# Fitting a helical minibinder to a DUF4336 protein

This site on a DUF4336 domain-containing protein from Pleurocapsales poses a mixed chemical problem. Its strands present nonpolar side chains, while nearby loops carry charges, hydroxyls and prolines, and a 72-residue minibinder must accommodate both. All structures and binding outcomes here are computed predictions, not measurements.

Target: MLRQIDRSLWVAQQPFKFLGLEVGTRMTVIKLSDNCLVLISPIEIDPETEKQLNALGTVRYLIAPNLFHYLYLDQCQQIYPQAQTIAPPGLIAKQPNLKKDKVLKKQ

Starting binder: QEEEEEEEKIILYRIFEDIFFEFLNGMEVSPEKRKKLYRKFEKMMKKFKKNGGNAEVFIELLIELFEEFEEQ

Folding the sequences together gives this model.
Amino acid sequence: MLRQIDRSLWVAQQPFKFLGLEVGTRMTVIKLSDNCLVLISPIEIDPETEKQLNALGTVRYLIAPNLFHYLYLDQCQQIYPQAQTIAPPGLIAKQPNLKKDKVLKKQ
Amino acid sequence: QEEEEEEEKIILYRIFEDIFFEFLNGMEVSPEKRKKLYRKFEKMMKKFKKNGGNAEVFIELLIELFEEFEEQ
Repeated sequence: MLRQIDRSLWVAQQPFKFLGLEVGTRMTVIKLSDNCLVLISPIEIDPETEKQLNALGTVRYLIAPNLFHYLYLDQCQQIYPQAQTIAPPGLIAKQPNLKKDKVLKKQ
Repeated sequence: QEEEEEEEKIILYRIFEDIFFEFLNGMEVSPEKRKKLYRKFEKMMKKFKKNGGNAEVFIELLIELFEEFEEQ
């Protein structure tokens, strides 16, 4: 569920357990001036969150800064196939199901 | 309001900093490349502040940062 934290910024938090500990995860959503969205560290996108994102704007970028943040990246790419993915190269090699042509590369 | 723009700039700066260190810590880079990346990061933050520190500048600089890490 998205919570607005500033004019262009939303967050969504999800419970996440690792080795029996509740550590939680957080996705940050940035809305650009053209109503495109940047999703940072995507969480699991349930139907309510998907509805909120679609009402908020058009998802254009998916950003997964490290290996822990790719857990839901595949799902997000399936929901938003038009979005471009920014992730470290090592993440791509470890996740063969991610679309390499959707990761930003030098032109 | 200017106060909200200042808060947003600070939040975006911290997000960019977090991403930079996540990239840096997630990759094996030489000490020389590490120093180059830190200098690039500092230049990016100056550029971010000079150009208004908005979300559009943020994503442009993030793409540039990713390209720098890819070239190691």

Initially, the binder's first helix runs from target D6 to P88, while its third lies across target I30, L32, Y61 and I86. Each step mutates the running best, beginning with this design.

## I15N/E56F/F58I/I59F

The I15N/E56F/F58I/I59F variant's affinity is estimated to be far below that of the starting design. Beforehand, binder F58 covers target I30 and I40, and binder I59 meets L32, V38 and Y61. The variant cannot be placed reliably, so disrupted nonpolar packing is only an inference.

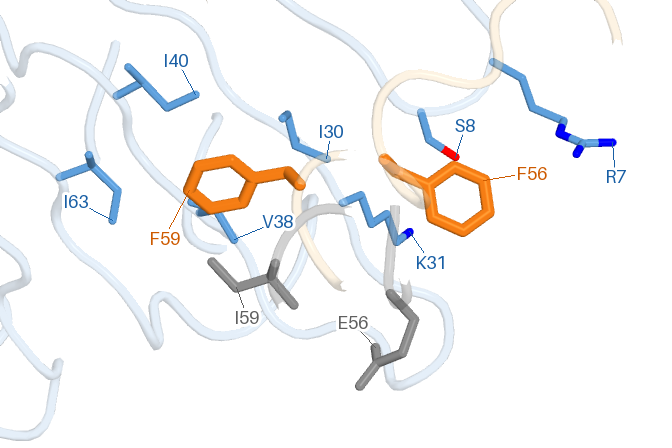
Binder I59F and E56F (old side chains gray, new orange) with target residues in blue, including I30, K31 and V38. In every panel, a dashed line is a polar contact in that particular model; the text counts only contacts that most of the models share.

## F23Y/E56P/I63N

Binding is evaluated for F23Y/E56P/I63N, which is predicted to hurt it. No dependable pose emerges. Polar groups may be unwelcome where binder F23 meets target P65 and P88 and binder I63 meets Y61 and L104.

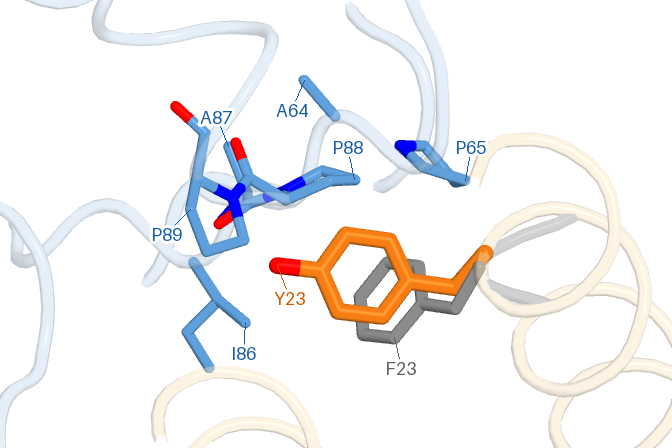
Binder F23Y, overlaid on the earlier pose, with target P65, I86 and P88.

## E56D/E70A

In the presence of E56D/E70A, modelled binding appears greatly enhanced. Binder E56 only grazes target L32 and S33, whereas the shorter D56 hydrogen-bonds to the side chain and backbone of S33. Binder A70 hardly reaches the target. The new bonds plausibly explain the gain, though neither mutation is tested alone. Both carry forward.

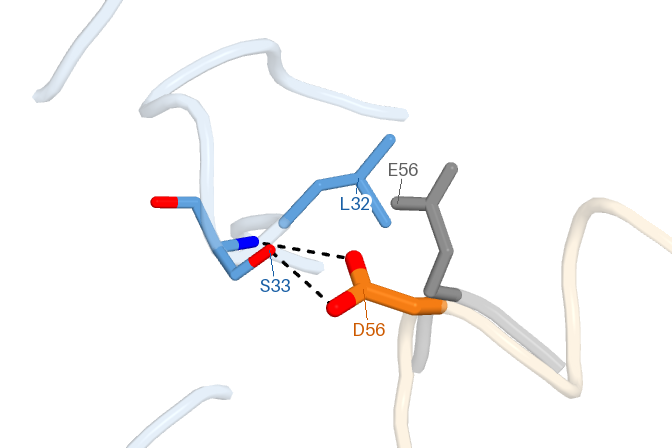
Binder E56D with target L32 and S33.

## E7R/E8R/N25P/E71N

Here E7R/E8R/N25P/E71N is examined, and predicted binding is sharply diminished. The variant's placement is uncertain. Arginine may forfeit binder E8's hydrogen bonds to target S8, and proline may distort the first helix.

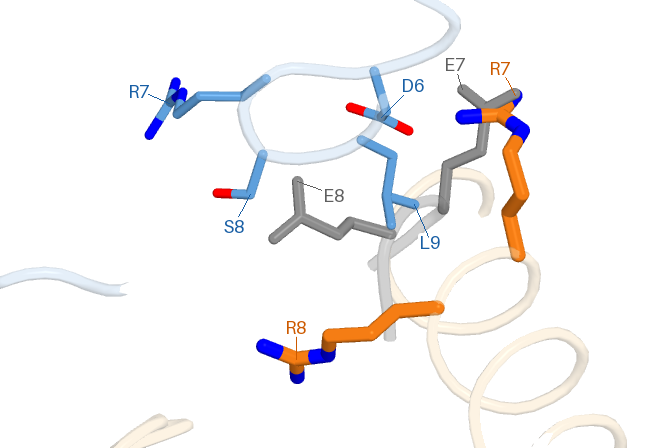
Binder E8R and E7R, overlaid on the earlier pose, with target D6, R7 and S8.

## I11A/I59L

I11A/I59L is predicted to be a wash. Binder A11 retains little of isoleucine's contact with target L9, while binder L59 keeps L32 and Y61 but loses V38. These losses seem tolerable, but the running best stays.

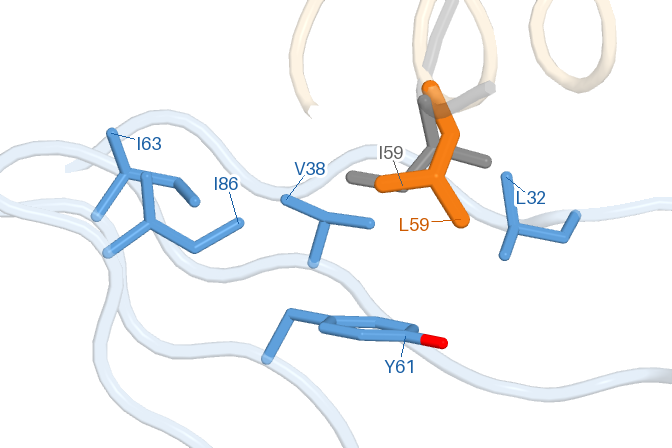
Binder I59L with target L32, V38 and Y61.

## E4V/M27V

When E4V/M27V is introduced into the running best, computed binding is essentially unchanged. Binder E4's salt bridge to target R7 disappears, suggesting it is dispensable, and either residue at binder position 27 merely brushes target P88 and P89. Neither mutation is kept.

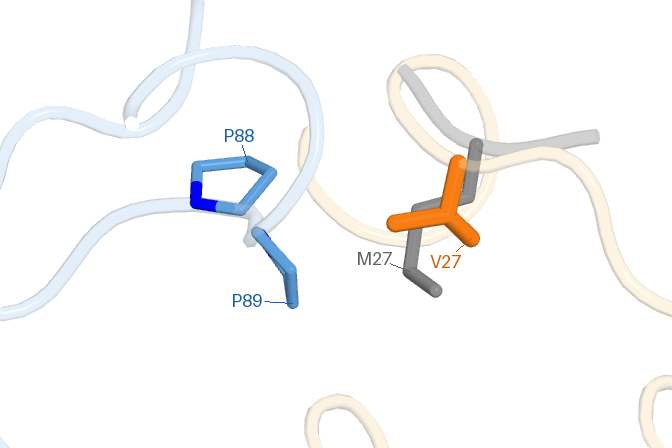
Binder M27V with target P88 and P89.

## Q1N/I11A/I59L/Q72V

The Q1N/I11A/I59L/Q72V variant's affinity is estimated to be close to that of the running best, which stays. Binder A11 and L59 behave as before, and neither new terminal residue engages the target. Binder I63 loses target Y61 without evident cost.

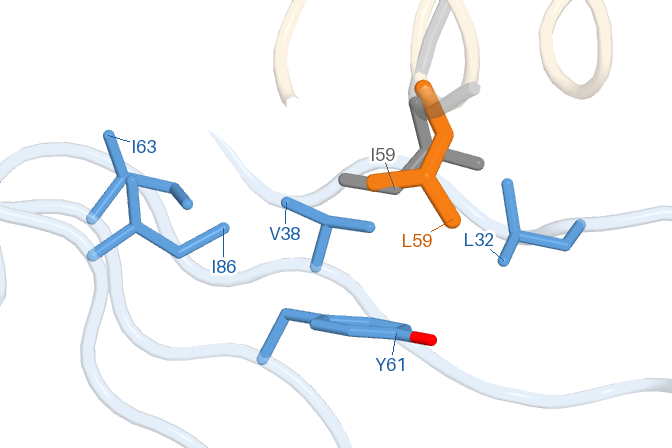
Binder I59L with target L32, V38, Y61 and I86.

## Q1S/N54T/I63L

Evaluation of Q1S/N54T/I63L predicts that it helps binding. Binder S1 gains a backbone hydrogen bond to target R7. Binder L63 keeps target Y61 and trades L104 for I86, perhaps because leucine's branching suits the strand surface. Either change could contribute, while binder T54 makes no lasting contact. All three carry forward.

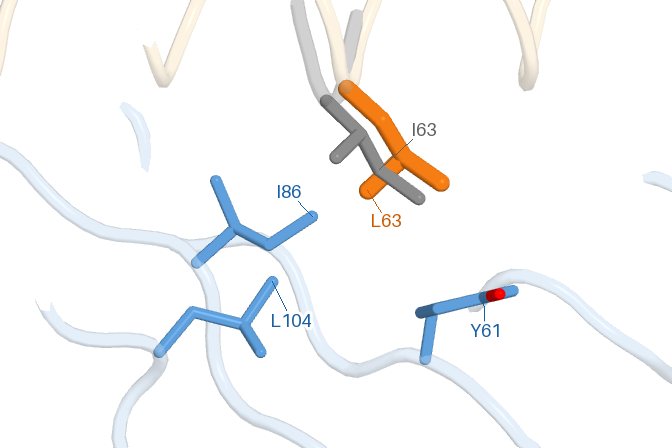
Binder I63L with target Y61, I86 and L104.

## E22I/F58R/F66L/A70R

With E22I/F58R/F66L/A70R present, modelled binding appears greatly diminished, and no trustworthy pose results. Isoleucine cannot reproduce binder E22's hydrogen bond to target N66, and binder R58 would bring charge against nonpolar target I30 and I40. Shrinking binder F66 may also uncover target I86 and L104.

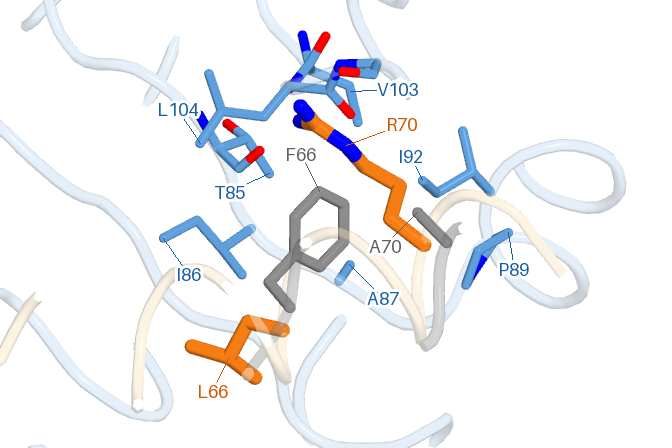
Binder F66L and A70R, overlaid on the earlier pose, with target I86, P89 and L104.

## E4R/F23H/L62S/E71D

This step examines E4R/F23H/L62S/E71D, and predicted binding falls steeply. The binder adopts a different pose, its R4 facing the like charge of target R7. Binder H23 hydrogen-bonds to the target P65 backbone but loses phenylalanine's contacts with I86 and A87, and binder S62 gives up target I63. One new bond probably cannot repay this lost packing.

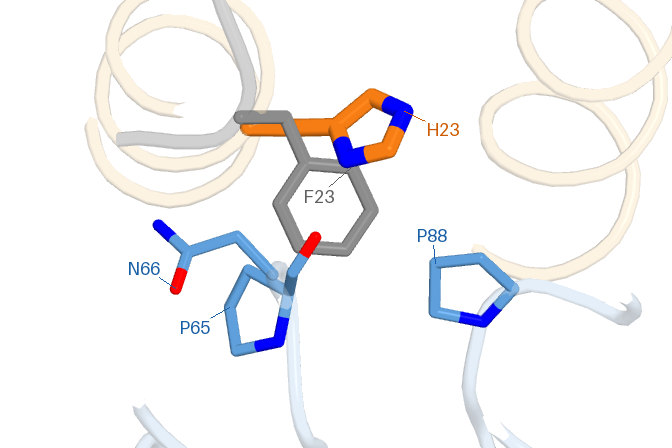
Binder F23H, with the old binder overlaid on the new pose, beside target P65, N66 and P88.

## I11L/A55P/I59L/E71N

I11L/A55P/I59L/E71N is predicted to be an improvement. Binder L11 reaches target D6 as well as L9, and binder P55 settles against target I30, which alanine only skims. Proline adds nonpolar surface and is often tolerated at the start of a helix, as here. Binder L59 appears earlier in neutral variants and binder N71 loosens contact with target K106, so L11 and P55 seem the likelier contributors. All four carry forward.

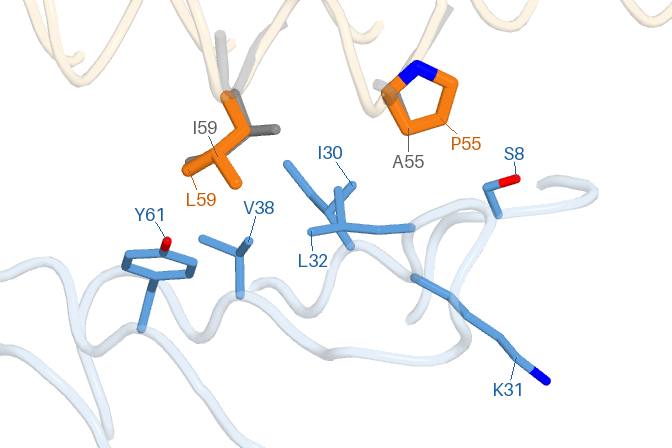
Binder I59L and A55P with target I30, L32 and Y61.

## E8D/I19K/L62V/A70N

When E8D/I19K/L62V/A70N enters the running best, computed binding is severely weakened. Without a reliable pose, explanations are tentative. Binder K19 would put charge against target I40, while the shorter binder D8 and V62 may fall short of target S8 and I63, respectively.

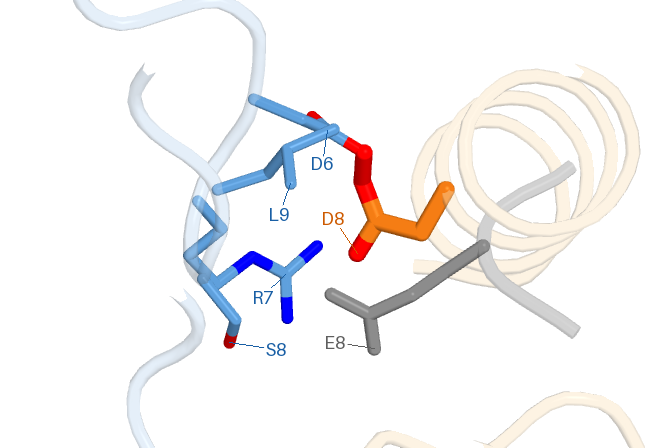
Binder E8D with target D6, R7 and S8.

## I19F/F23L/P55M/L59F

The I19F/F23L/P55M/L59F variant's affinity is estimated to be much lower than that of the running best. Binder F19, M55 and F59 each reach more target residues, yet binder L23 loses target I86, A87 and P88, and binder E8 loses its hydrogen bonds to target S8. The added bulk may keep the helices from seating well.

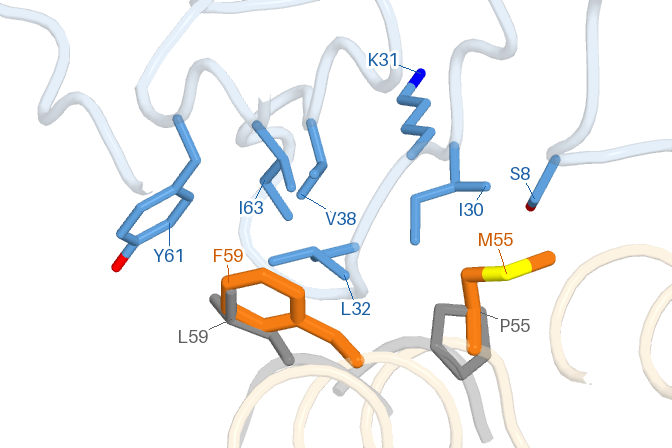
Binder L59F and P55M with target S8, I30, L32 and V38.

## R14P/E22M/L37A

Binding is evaluated for R14P/E22M/L37A, which is predicted to hurt it badly. Binder M22 keeps target P65 but loses the hydrogen bond to N66. Binder positions 14 and 37 make no steady contact before or after, so any harm there is presumably indirect, such as proline kinking the first helix.

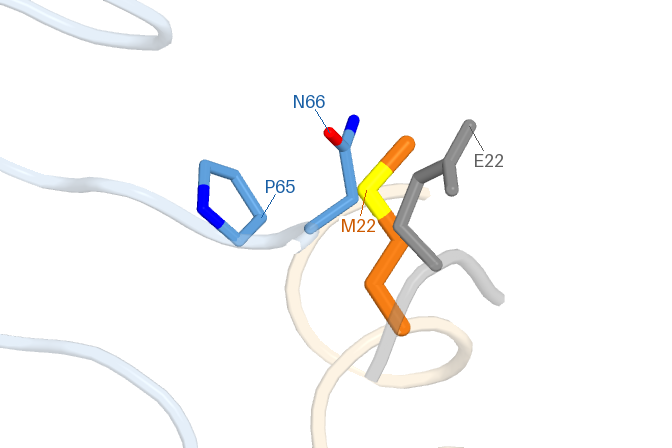
Binder E22M with target P65 and N66.

## E7R/D56T

In the presence of E7R/D56T, modelled binding appears diminished. Binder R7 replaces repulsion from target D6 with a salt bridge, but binder T56 loses the hydrogen bonds to target S33. That loss seems to dominate, consistent with the earlier gain accompanying D56.

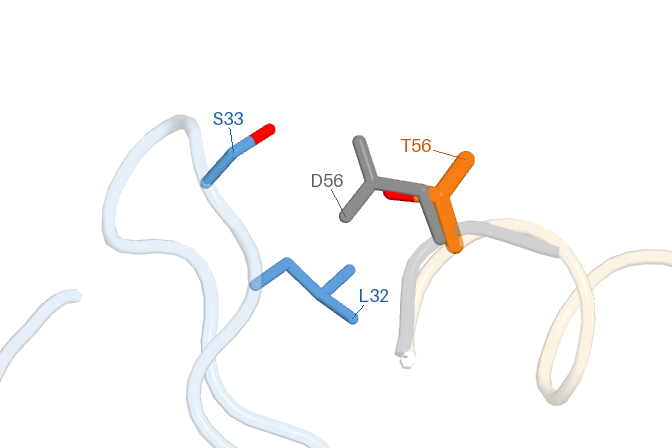
Binder D56T with target L32 and S33.

## E5K/E8R/I15L/F23Y

Here E5K/E8R/I15L/F23Y is examined, and predicted binding drops substantially. Binder R8 pairs with target D6, and binder L15 rests against target T28 and I40. However, the glutamates' bonds to target R7 and S8 vanish, and binder Y23 retains only target P88. These losses probably outweigh the gains.

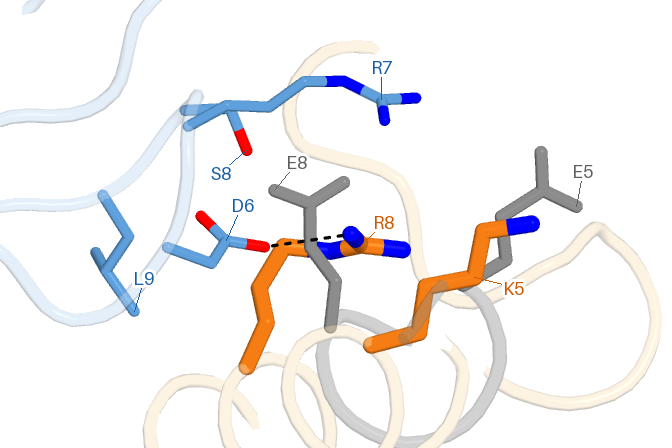
Binder E8R and E5K with target D6, R7 and S8.

## E7T/L11V/I19L/F69M

E7T/L11V/I19L/F69M is predicted to be a setback. Binder T7 removes a like charge near target D6, binder V11 loses contact with D6, and binder L19 adds target P65. Elsewhere, binder F58 and L62 lose target I40 and I63, respectively. Looser third-helix packing may be responsible, but the contacts single out no mutation.

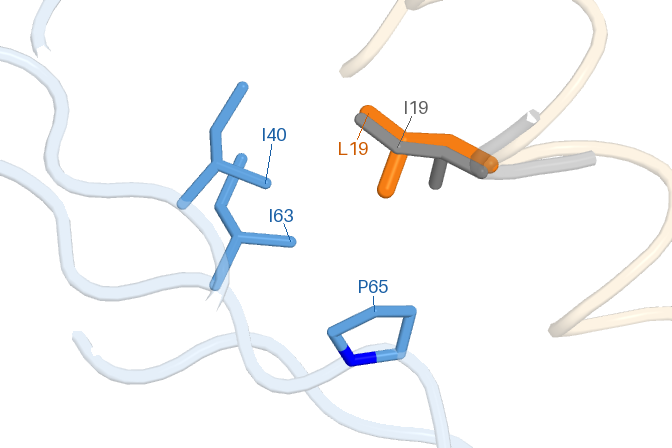
Binder I19L with target I40, I63 and P65.

## The resulting design and what the site favors

The best design overall combines Q1S/I11L/N54T/A55P/E56D/I59L/I63L/E70A/E71N and is predicted to bind far better than the start.

Final binder: SEEEEEEEKILLYRIFEDIFFEFLNGMEVSPEKRKKLYRKFEKMMKKFKKNGGTPDVFLELLLELFEEFANQ

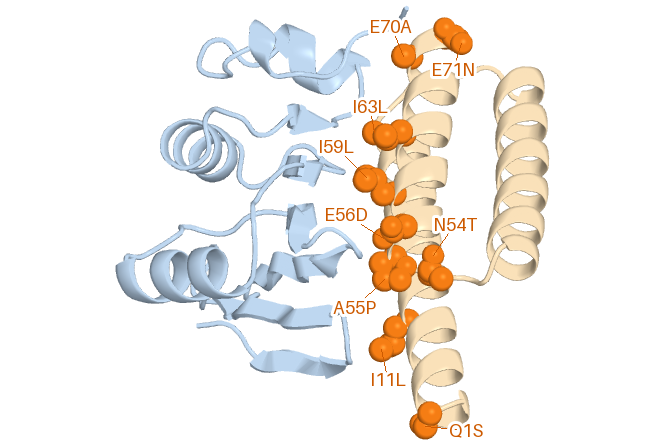
The final complex, with the target pale blue, the binder pale orange and side chains that differ from the start as orange spheres.

Because mutations come in groups, individual preferences remain inferences. The predictions favor a nonpolar face over the target's strands: binder L12, P55 and F58 on target I30, binder I19 and F58 on target I40, and binder leucines 59, 62 and 63 across target L32, Y61, I63 and I86. Phenylalanines at binder positions 23 and 66 cover the patch around target I86 and A87. Binder position 11 seems more forgiving, and position 59 accepts leucine or isoleucine.

Around this face, the predictions favor carboxylates that reach the target's loops: binder D56 for S33, E22 for N66, E5 for R7, and E8 for R7 and S8. They disfavor variants that reverse or remove these charges, put polar groups or extra bulk into the nonpolar face, or place proline in the middle of a helix.